Scientist: The target is a DUF397 domain-containing protein from Pseudonocardiaceae: MALQHDYLPAEAFADATWQKATASQPNQSCVEFAKIGRVIGVRDSKLGPDSPILQFTEHEIAAMLTGAKDGEFDHLA

The starting antibody Fv, with heavy (HC) and light (LC) chains each numbered sequentially, is: VH: EVQLLESGGGLVQPGGSLRLSCAASGFTFSTFSMNWVRQAPGKGLEWVSSIRAEDGKTYYADSLKGRFTISRDNSKNTLYLQMNSLRAEDTAVYYCARVDNSALDIWGQGTLVTVSS VL: QSVLTQPPSASGTPGQRVTISCTGTSSNTEYELYVSWYQQLPGTAPKLLIYGDDLRASGVPNRFSGSKSGTSASLAISGLRSEDFADYYCGTRDLKRKARVFGGGTRLEIK

Predicted structure:
């Protein structure tokens, strides 16, 4: 059974620091990440402040990063 | 290293104006929301104002009654506080602070504003 | 409006554990985000100790810990040392009013 965390209200991300990969140019078409407490938000830079924010645990993001480093998602790009 | 350095404080008469500056270095300034927090002599911390990184939206403590304006210039890595119609109760050390993880994680050393006849 | 209440002072002796409380009003705690704790040594700027209720900022010794239960947050300092003489502030965001709020501060004295 996967652990659940309480979802933060959207306003909690209002002053978040959004980060994107260095390979994303000033062009702003990127996946962006921010952290509030132990919750990681993920969004589409093209939508800016109006973007829906998907929320994940630290553990979920760590697993995704491991898979990415192992090339598990390379076929999607 | 990550630093914030305030300047522009000084002695000013009631009714006067000052502009405070906060020079940022060692991080990507444009991605961080920024705040001003003040502390009157012998008193606690009081939030003054914030500006959001994403859209530049600004917020102020109700006690300021529209007398202060926060702004930023990302090309100069600098945060500003324009203070107008200064009063004796505005006498304080003014700190700039960076937001990360909903907290104020980096603070400057502060700059003293004294409002006195 | 959110109001954070701290005792104005606390004290302990070297090696002891002390706890500093920070209590919000019940009407506003449902909309407040995480609690943070700040240390202000005499004559210096505040420094972040704890964010996200219980997460230590980088470089903060593990003898500093935070917790929160209901409307009350606590900063615990174990193994008290003379260098812990400071003012301690809790802080949070009032998401409804889009403001930041600090407690009144607690002066910790080491006897």
């Amino acid at each position: 059974m996967a652990l659940q965390h309480d979802y933060l209200p959207a306003e909690a991300f209002a002053d978040a620091t959004w980060q994107k990969a260095t390979a994303s140019q000033p062009n702003q078409s990127c996946v962006e990440f921010a952290k509030i407490g132990r919750v990681i938000g993920v969004r589409d830079s093209k939508l800016g402040p109006d973007s829906p924010i998907l929320q994940f645990t630290e553990h979920e993001i760590a697993a995704m990063l491991t898979g990415a480093k192992d090339g598990e998602f390379d076929h999607l790009a | 290293e990550v630093q914030l350095l305030e300047s522009g404080g000084g002695l000013v008469q009631p009714g006067g104006s000052l502009r405070l500056s906060c020079a940022a270095s060692g991080f990507t300034f444009s991605t961080f929301s920024m705040n001003w927090v003040r502390q009157a002599p012998g008193k606690g911390l009081e939030w003054v104002s914030s500006i959001r990184a994403e859209d530049g939206k600004t917020y102020y403590a109700d006690s300021l009654k529209g007398r202060f304006t926060i702004s930023r210039d990302n090309s100069k890595n600098t945060l500003y506080l324009q203070m107008n119609s200064l009063r004796a109760e505005d006498t304080a050390v003014y700190y700039c602070a960076r937001v990360d993880n909903s907290a104020l994680d980096i603070w400057g050393q502060g700059t003293l504003v004294t409002v006195s006849s | 409006q959110s109001v954070l209440t701290q005792p104005p002072s606390a004290s302990g002796t070297p090696g002891q554990r002390v706890t500093i409380s920070c209590t919000g009003t019940s009407s506003n705690t449902e909309y407040e985000l995480y609690v943070s704790w700040y240390q202000q040594l005499p004559g210096t700027a505040p420094k972040l100790l704890i964010y996200g209720d219980d997460l230590r900022a980088s470089g903060v010794p593990n003898r500093f810990s935070g917790s929160k239960s209901g409307t009350s947050a606590s900063l615990a300092i174990s193994g008290l040392r003379s260098e812990d003489f400071a003012d301690y502030y809790c802080g949070t965001r009032d998401l409804k009013r889009k403001a930041r709020v600090f407690g009144g501060g607690t002066r910790l004295e080491i006897k």

Colleague: All the structures and outcomes here are computed predictions, and none has been tested by experiment.

Scientist: How does LC Tyr34→Phe, in CDR-L1, compare with the starting design?

Colleague: It probably matches it. Either ring rests against the target's Leu8, Ile36 and Gly37, which suggests that the hydroxyl adds little on this largely nonpolar patch. The starting design remains the running best.

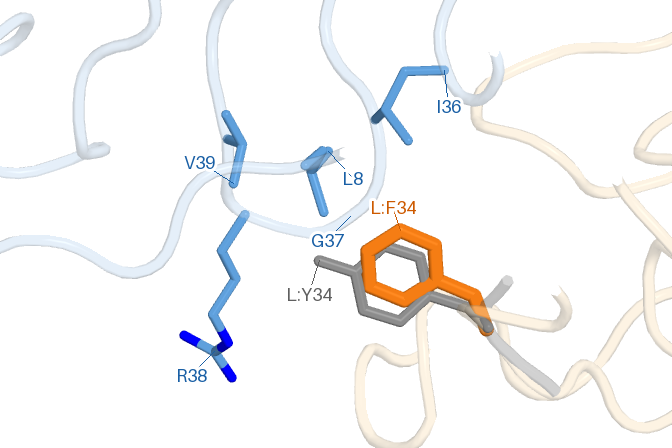
LC Tyr34→Phe, with the old side chain in gray, the new one in orange, and target residues including Leu8, Ile36 and Gly37 in blue. In every panel, a dashed line is a polar contact in that particular model; the text goes by what most predictions agree on, which may be fewer bonds.

Scientist: What effect does LC Arg93→Trp, in CDR-L3, have on binding?

Colleague: A very unfavourable one: predicted binding suffers badly. The arginine forms a salt bridge with target Asp15 and hydrogen-bonds to the backbone of target Ala12, lying against both. The tryptophan cannot be placed reliably, so its contacts are unknown, but losing the positive charge beside that aspartate is a plausible cause.

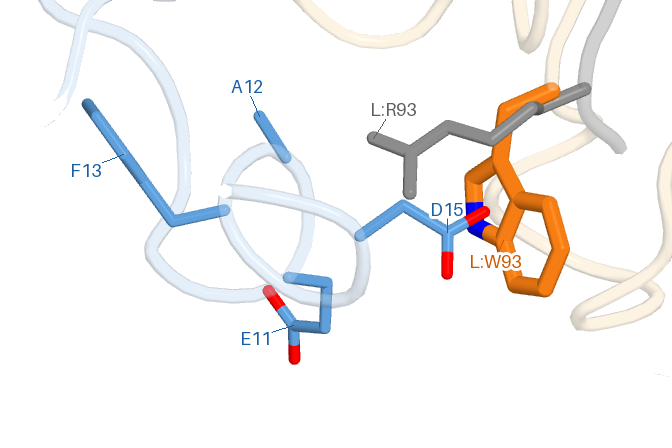
LC Arg93→Trp, with target Glu11, Ala12, Phe13 and Asp15.

Scientist: Would LC Leu95→Trp, in the same loop, improve, impair or maintain binding?

Colleague: It likely impairs it. Leucine sits against target Glu11 and Ala12, and so does tryptophan, so the contacts alone don't explain the loss. The bulky, rigid ring may simply fit that surface less well.

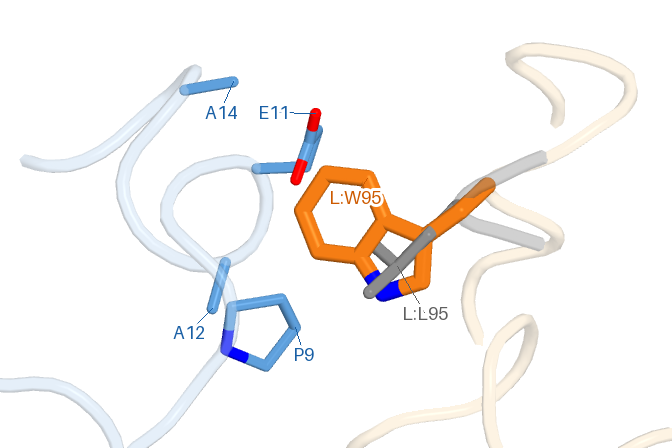
LC Leu95→Trp, with target Pro9, Glu11, Ala12 and Ala14.

Scientist: How does HC Asp100→Asn, in CDR-H3, fare against the running best?

Colleague: It probably performs about the same. The aspartate only grazes target Thr17, and the asparagine makes no lasting contact. The charge at this peripheral position seems to matter little, and the swap is not kept.

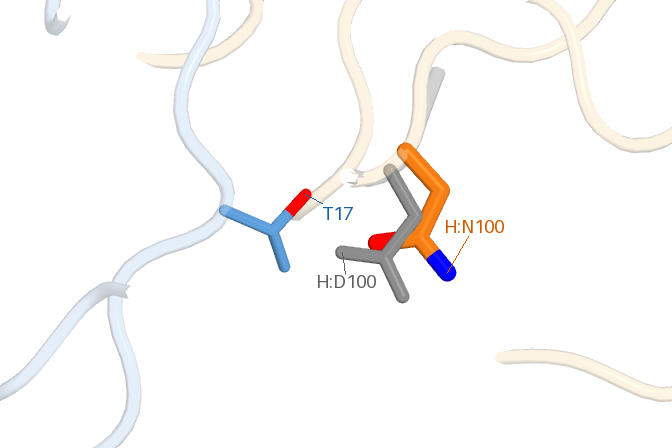
HC Asp100→Asn, with target Thr17.

Scientist: How would you characterise LC Arg93→Tyr?

Colleague: Unfavourable: binding is predicted to suffer. The salt bridge to target Asp15 and the hydrogen bond to the target's Ala12 backbone both go, leaving tyrosine just brushing the aspartate. HC Val99 also loses its contact with that aspartate. As with tryptophan, a neutral ring appears unable to replace arginine's charged, hydrogen-bonding tip.

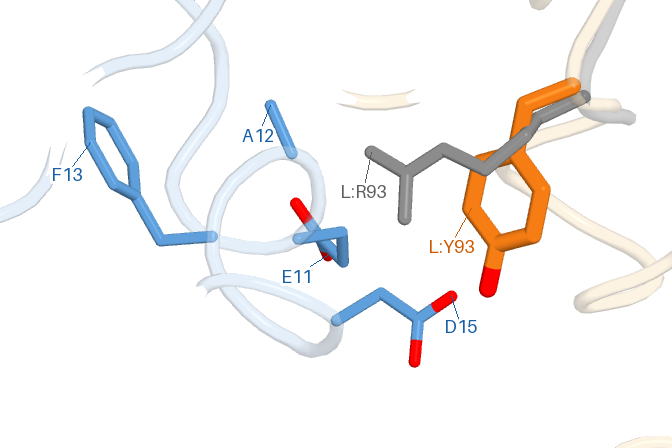
LC Arg93→Tyr, with target Glu11, Ala12, Phe13 and Asp15.

Scientist: What is your estimate for LC Arg97→Ser + LC Lys98→His, both in CDR-L3?

Colleague: The pair likely improves binding. Neither original residue engages the target consistently, nor does the serine, and the histidine only skims target Ala14. Those contacts don't account for the gain. Trimming positive charge might settle a very basic loop, but that is conjecture, and neither swap can be credited alone. Both are carried forward in the new running best.

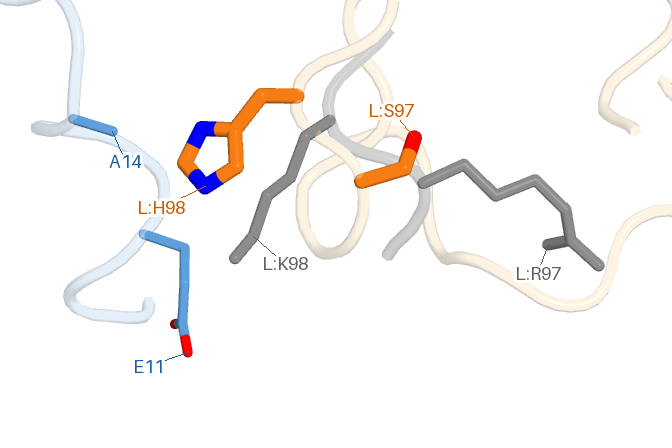
LC Arg97→Ser + LC Lys98→His, with target Glu11 and Ala14.

Scientist: How does LC Leu95→Ser compare with that running best?

Colleague: It probably underperforms it. Leucine covers target Glu11 and Ala12, whereas the short, polar serine hardly reaches the glutamate. Since tryptophan also does worse, the position seems to suit a medium-sized nonpolar side chain.

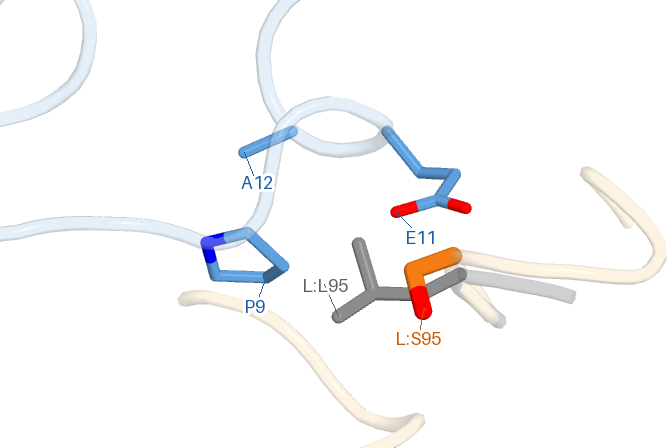
LC Leu95→Ser, with target Pro9, Glu11 and Ala12.

Scientist: What does LC Leu33→Met, in CDR-L1, do to binding?

Colleague: It is neutral: predicted binding is essentially unaltered. In the running best, the leucine lies against target Leu8 and Ala12, while methionine holds no stable contact. Losing that packing at no clear cost suggests that it contributes little. Leucine stays.

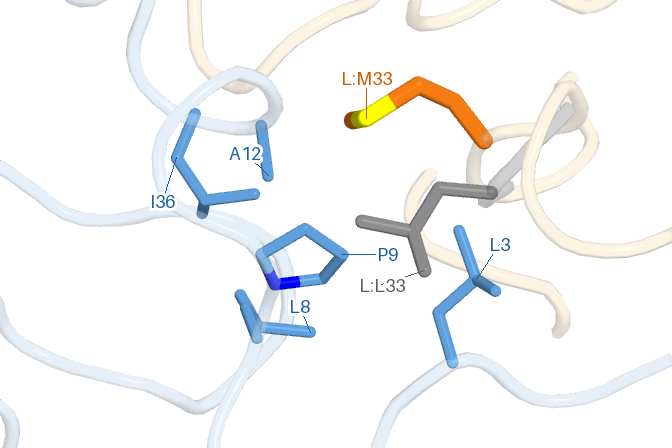
LC Leu33→Met, with target residues including Leu8, Pro9 and Ala12.

Scientist: Would HC Ser33→Asn + LC Leu33→Ile improve, impair or maintain binding?

Colleague: This variant likely impairs it. In CDR-H1, serine's packing against target Asp15 gives way to a hydrogen bond from asparagine to the backbone of target Ala14. The LC isoleucine retains leucine's contacts with target Leu8 and Ala12. Disturbing the fit around the aspartate could be responsible, though the two swaps can't be separated. A new hydrogen bond does not guarantee a gain.

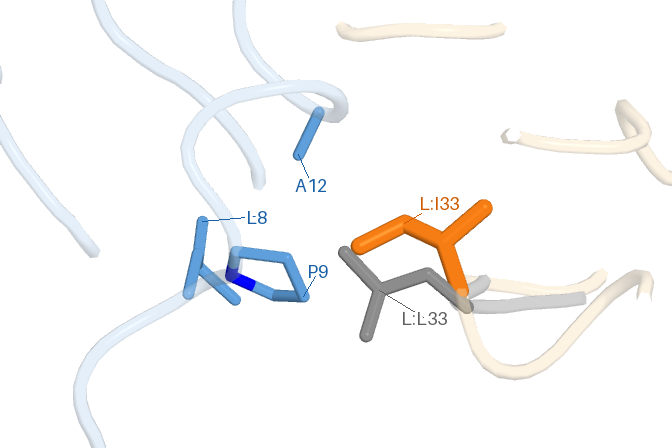
LC Leu33→Ile, with target Leu8, Pro9 and Ala12.

Scientist: How does HC Ser102→Ala + LC Leu95→Gln measure up to the running best?

Colleague: It probably falls short. At HC position 102, in CDR-H3, serine and alanine alike only graze target Asp15 and Ile36. The LC glutamine trades leucine's close fit on target Glu11 and Ala12 for glancing contacts with those residues and Pro9. HC Arg52 gains contact with target Asp15, without rescuing the variant. Looser packing at LC position 95 would agree with the other swaps there, but the alanine may contribute too.

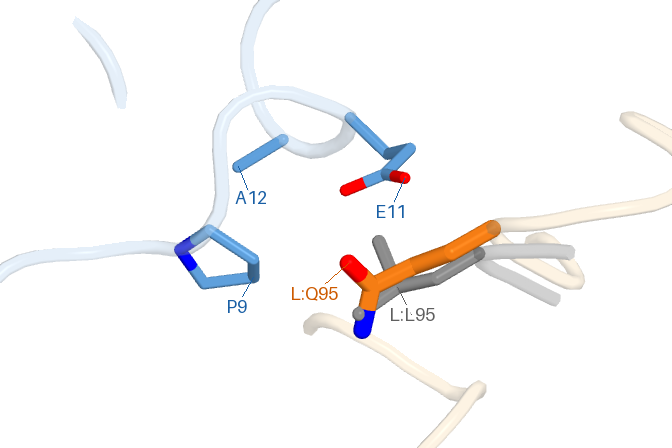
LC Leu95→Gln, with target Pro9, Glu11 and Ala12.

Scientist: What is the effect of HC Glu54→Trp, in CDR-H2?

Colleague: Unfavourable: modelled binding weakens. Glutamate forms a salt bridge with target Arg43 and rests against target Pro49. Tryptophan keeps the proline contact and adds target Gly48, but it cannot form the salt bridge. The extra nonpolar surface apparently fails to repay the lost charge pairing.

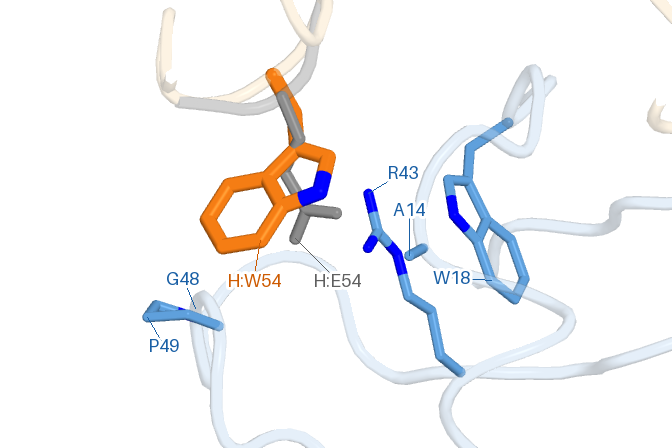
HC Glu54→Trp, with target residues including Arg43, Gly48 and Pro49.

Scientist: What do you expect from LC Leu55→Ser, in CDR-L2?

Colleague: It likely impairs binding. Leucine lies across Gly37 and Arg38 in a target loop, and serine replaces that packing with a hydrogen bond to the arginine. Polar groups give up bonds to water when they pair, so the new bond may be worth less than the surface leucine covers.

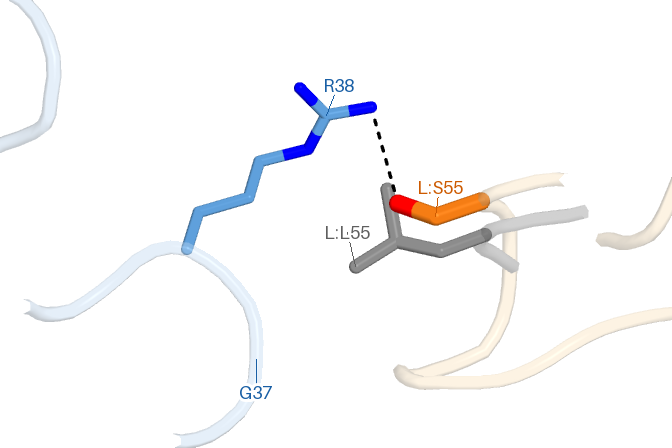
LC Leu55→Ser, with target Gly37 and Arg38.

Scientist: How does HC Phe32→Tyr + LC Tyr34→Val compare with the running best?

Colleague: It probably does worse. In CDR-H1, tyrosine meets target Thr17 just as phenylalanine does. The LC valine keeps target Ile36 but no longer reaches Leu8 or Gly37, and neighbouring LC Leu33 loses its contact with target Ala12. Given that phenylalanine is tolerated at LC position 34, I suspect the missing ring, although no variant isolates either swap.

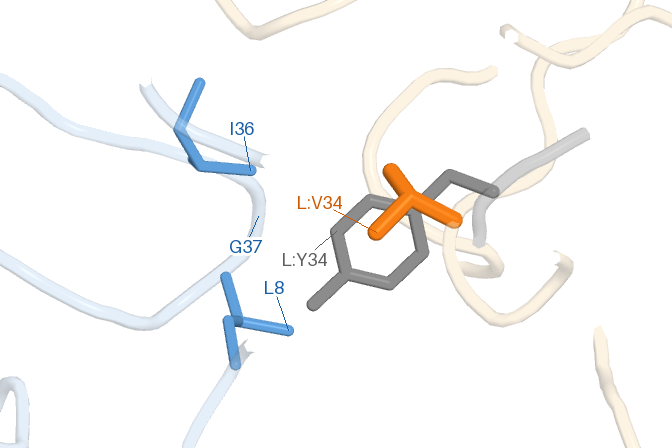
LC Tyr34→Val, with target Leu8, Ile36 and Gly37.

Scientist: How would you characterise LC Arg93→Trp + LC Arg100→Leu?

Colleague: Strongly unfavourable: predicted binding drops sharply. In the running best, both CDR-L3 arginines form salt bridges with target Asp15, and LC Arg93 also hydrogen-bonds to the backbone of target Glu11 and Ala12. Tryptophan merely brushes the aspartate, and leucine has no persistent contact. HC Ser33 and LC His98 pick up hydrogen bonds to the aspartate, but these seem a poor substitute for charged partners. The tryptophan swap is very damaging alone, so the leucine's share is unclear.

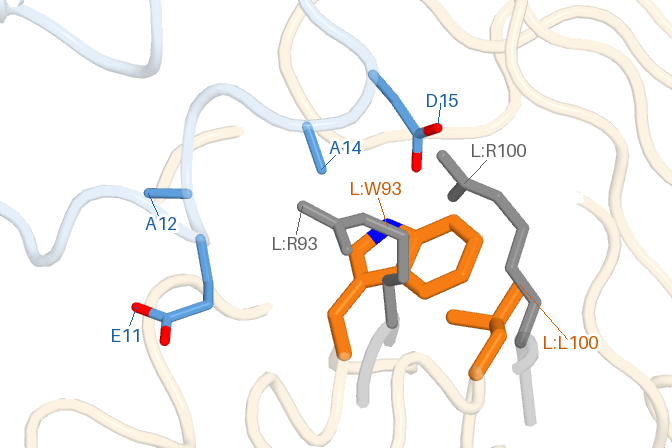
LC Arg93→Trp + LC Arg100→Leu, with target Glu11, Ala12, Ala14 and Asp15.

Scientist: Would HC Asn101→Ser, in CDR-H3, improve, impair or maintain binding?

Colleague: It likely maintains it. Asparagine leans on target Ile36 and hydrogen-bonds to the backbone of target Gly37. Serine keeps that bond and exchanges the packing for a hydrogen bond to the backbone of target Lys35. The trade looks roughly even, and asparagine stays.

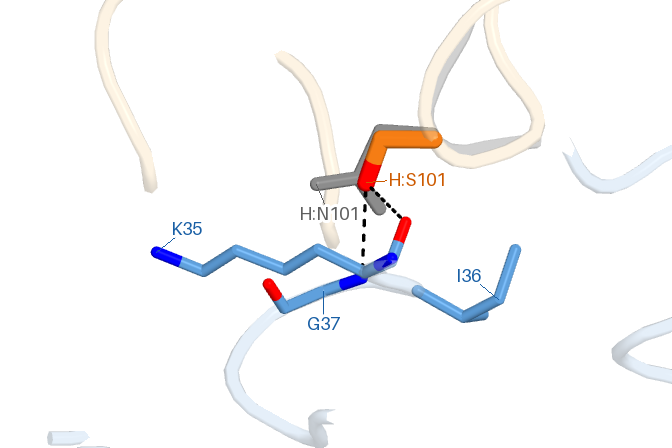
HC Asn101→Ser, with target Lys35, Ile36 and Gly37.

Scientist: How does HC Arg52→Tyr, in CDR-H2, fare against the running best?

Colleague: It probably outperforms it. The arginine only skims target Ala14, whereas tyrosine settles against both Ala14 and Asp15. HC Ser33 also gains a hydrogen bond to the backbone of target Asp15. Unlike LC Arg93, this arginine has no salt bridge with the target to lose, and a flat, less flexible ring may fill the space better. The tyrosine joins the running best.

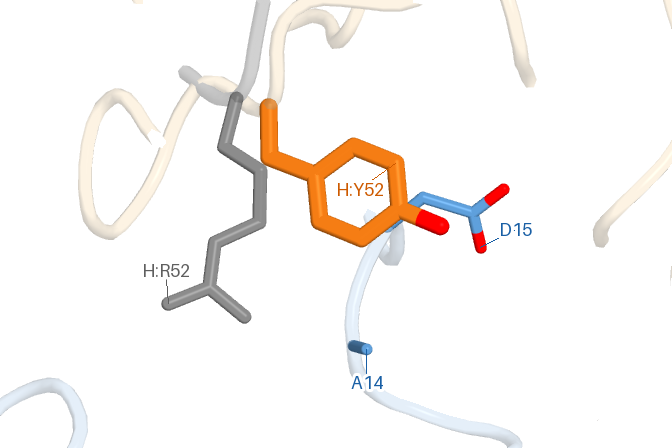
HC Arg52→Tyr, with target Ala14 and Asp15.

Scientist: What effect does HC Glu54→Asp have on binding?

Colleague: A favourable one: binding is predicted to improve. Aspartate keeps both the salt bridge with target Arg43 and the contact with target Pro49, so the contacts don't reveal why. A shorter acid may make the same pairing with less flexibility to give up. Together with the tryptophan result, this suggests that charge matters more than bulk here. The swap is kept.

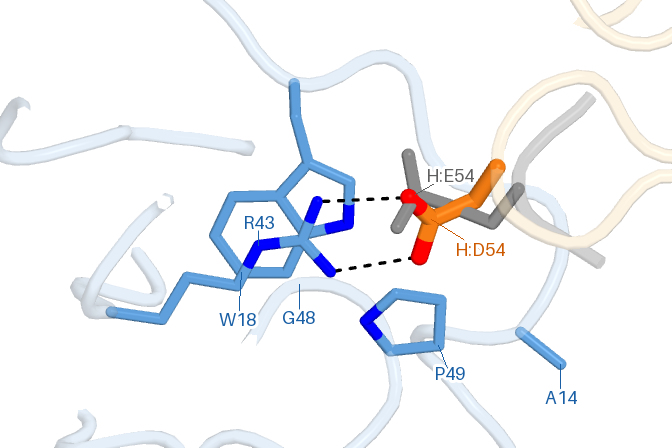
HC Glu54→Asp, with target residues including Trp18, Arg43 and Pro49.

Scientist: Which design comes out best overall?

Colleague: The one carrying HC Arg52→Tyr + HC Glu54→Asp + LC Arg97→Ser + LC Lys98→His. It is predicted to bind far better than the starting design, and its interface is modelled with confidence.

Its sequence is: VH: EVQLLESGGGLVQPGGSLRLSCAASGFTFSTFSMNWVRQAPGKGLEWVSSIYADDGKTYYADSLKGRFTISRDNSKNTLYLQMNSLRAEDTAVYYCARVDNSALDIWGQGTLVTVSS VL: QSVLTQPPSASGTPGQRVTISCTGTSSNTEYELYVSWYQQLPGTAPKLLIYGDDLRASGVPNRFSGSKSGTSASLAISGLRSEDFADYYCGTRDLKSHARVFGGGTRLEIK

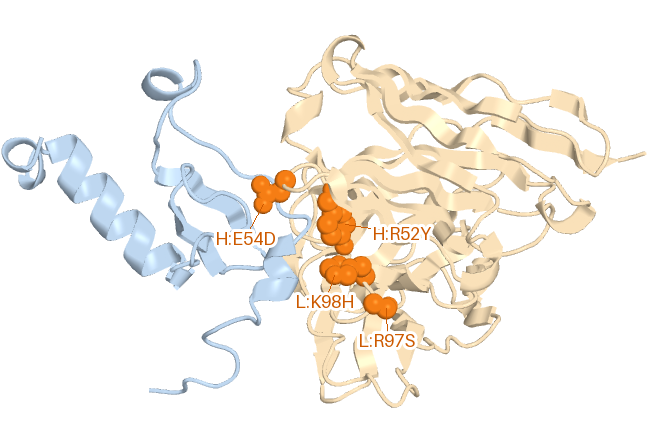
The whole final complex, with the target in pale blue, the binder in pale orange, and the side chains that differ from the start as orange spheres.

Scientist: So what does this target want from a binder?

Colleague: Above all, the predictions favour positive charge at target Asp15. LC Arg93 and LC Arg100 supply it, with the former also bonding to the backbone of target Glu11 and Ala12. HC Ser33, HC Val99 and the ring of HC Tyr52 close in around the same aspartate. The target's arginines are met by acids: HC Asp54, preferred over glutamate, pairs with Arg43, and LC Asp54 pairs with Arg38, though no variant tests that second pairing.

Around these charges, the predictions favour well-fitted nonpolar side chains: leucine at LC position 95 against target Glu11 and Ala12, leucine at LC position 55 against target Gly37 and Arg38, and probably an aromatic ring at LC position 34 beside target Ile36. Either asparagine or serine at HC position 101 can bond to the target's backbone. LC Ser97 and LC His98 are favoured as a pair, for reasons that remain unclear.

They argue against putting an aromatic ring in place of LC Arg93, trading the acid at HC position 54 for bulk, replacing LC Leu55 or LC Leu95 with a small polar residue, or enlarging LC Leu95 to tryptophan. Where a variant gains a hydrogen bond but gives up a salt bridge or close packing, predicted binding at best holds level.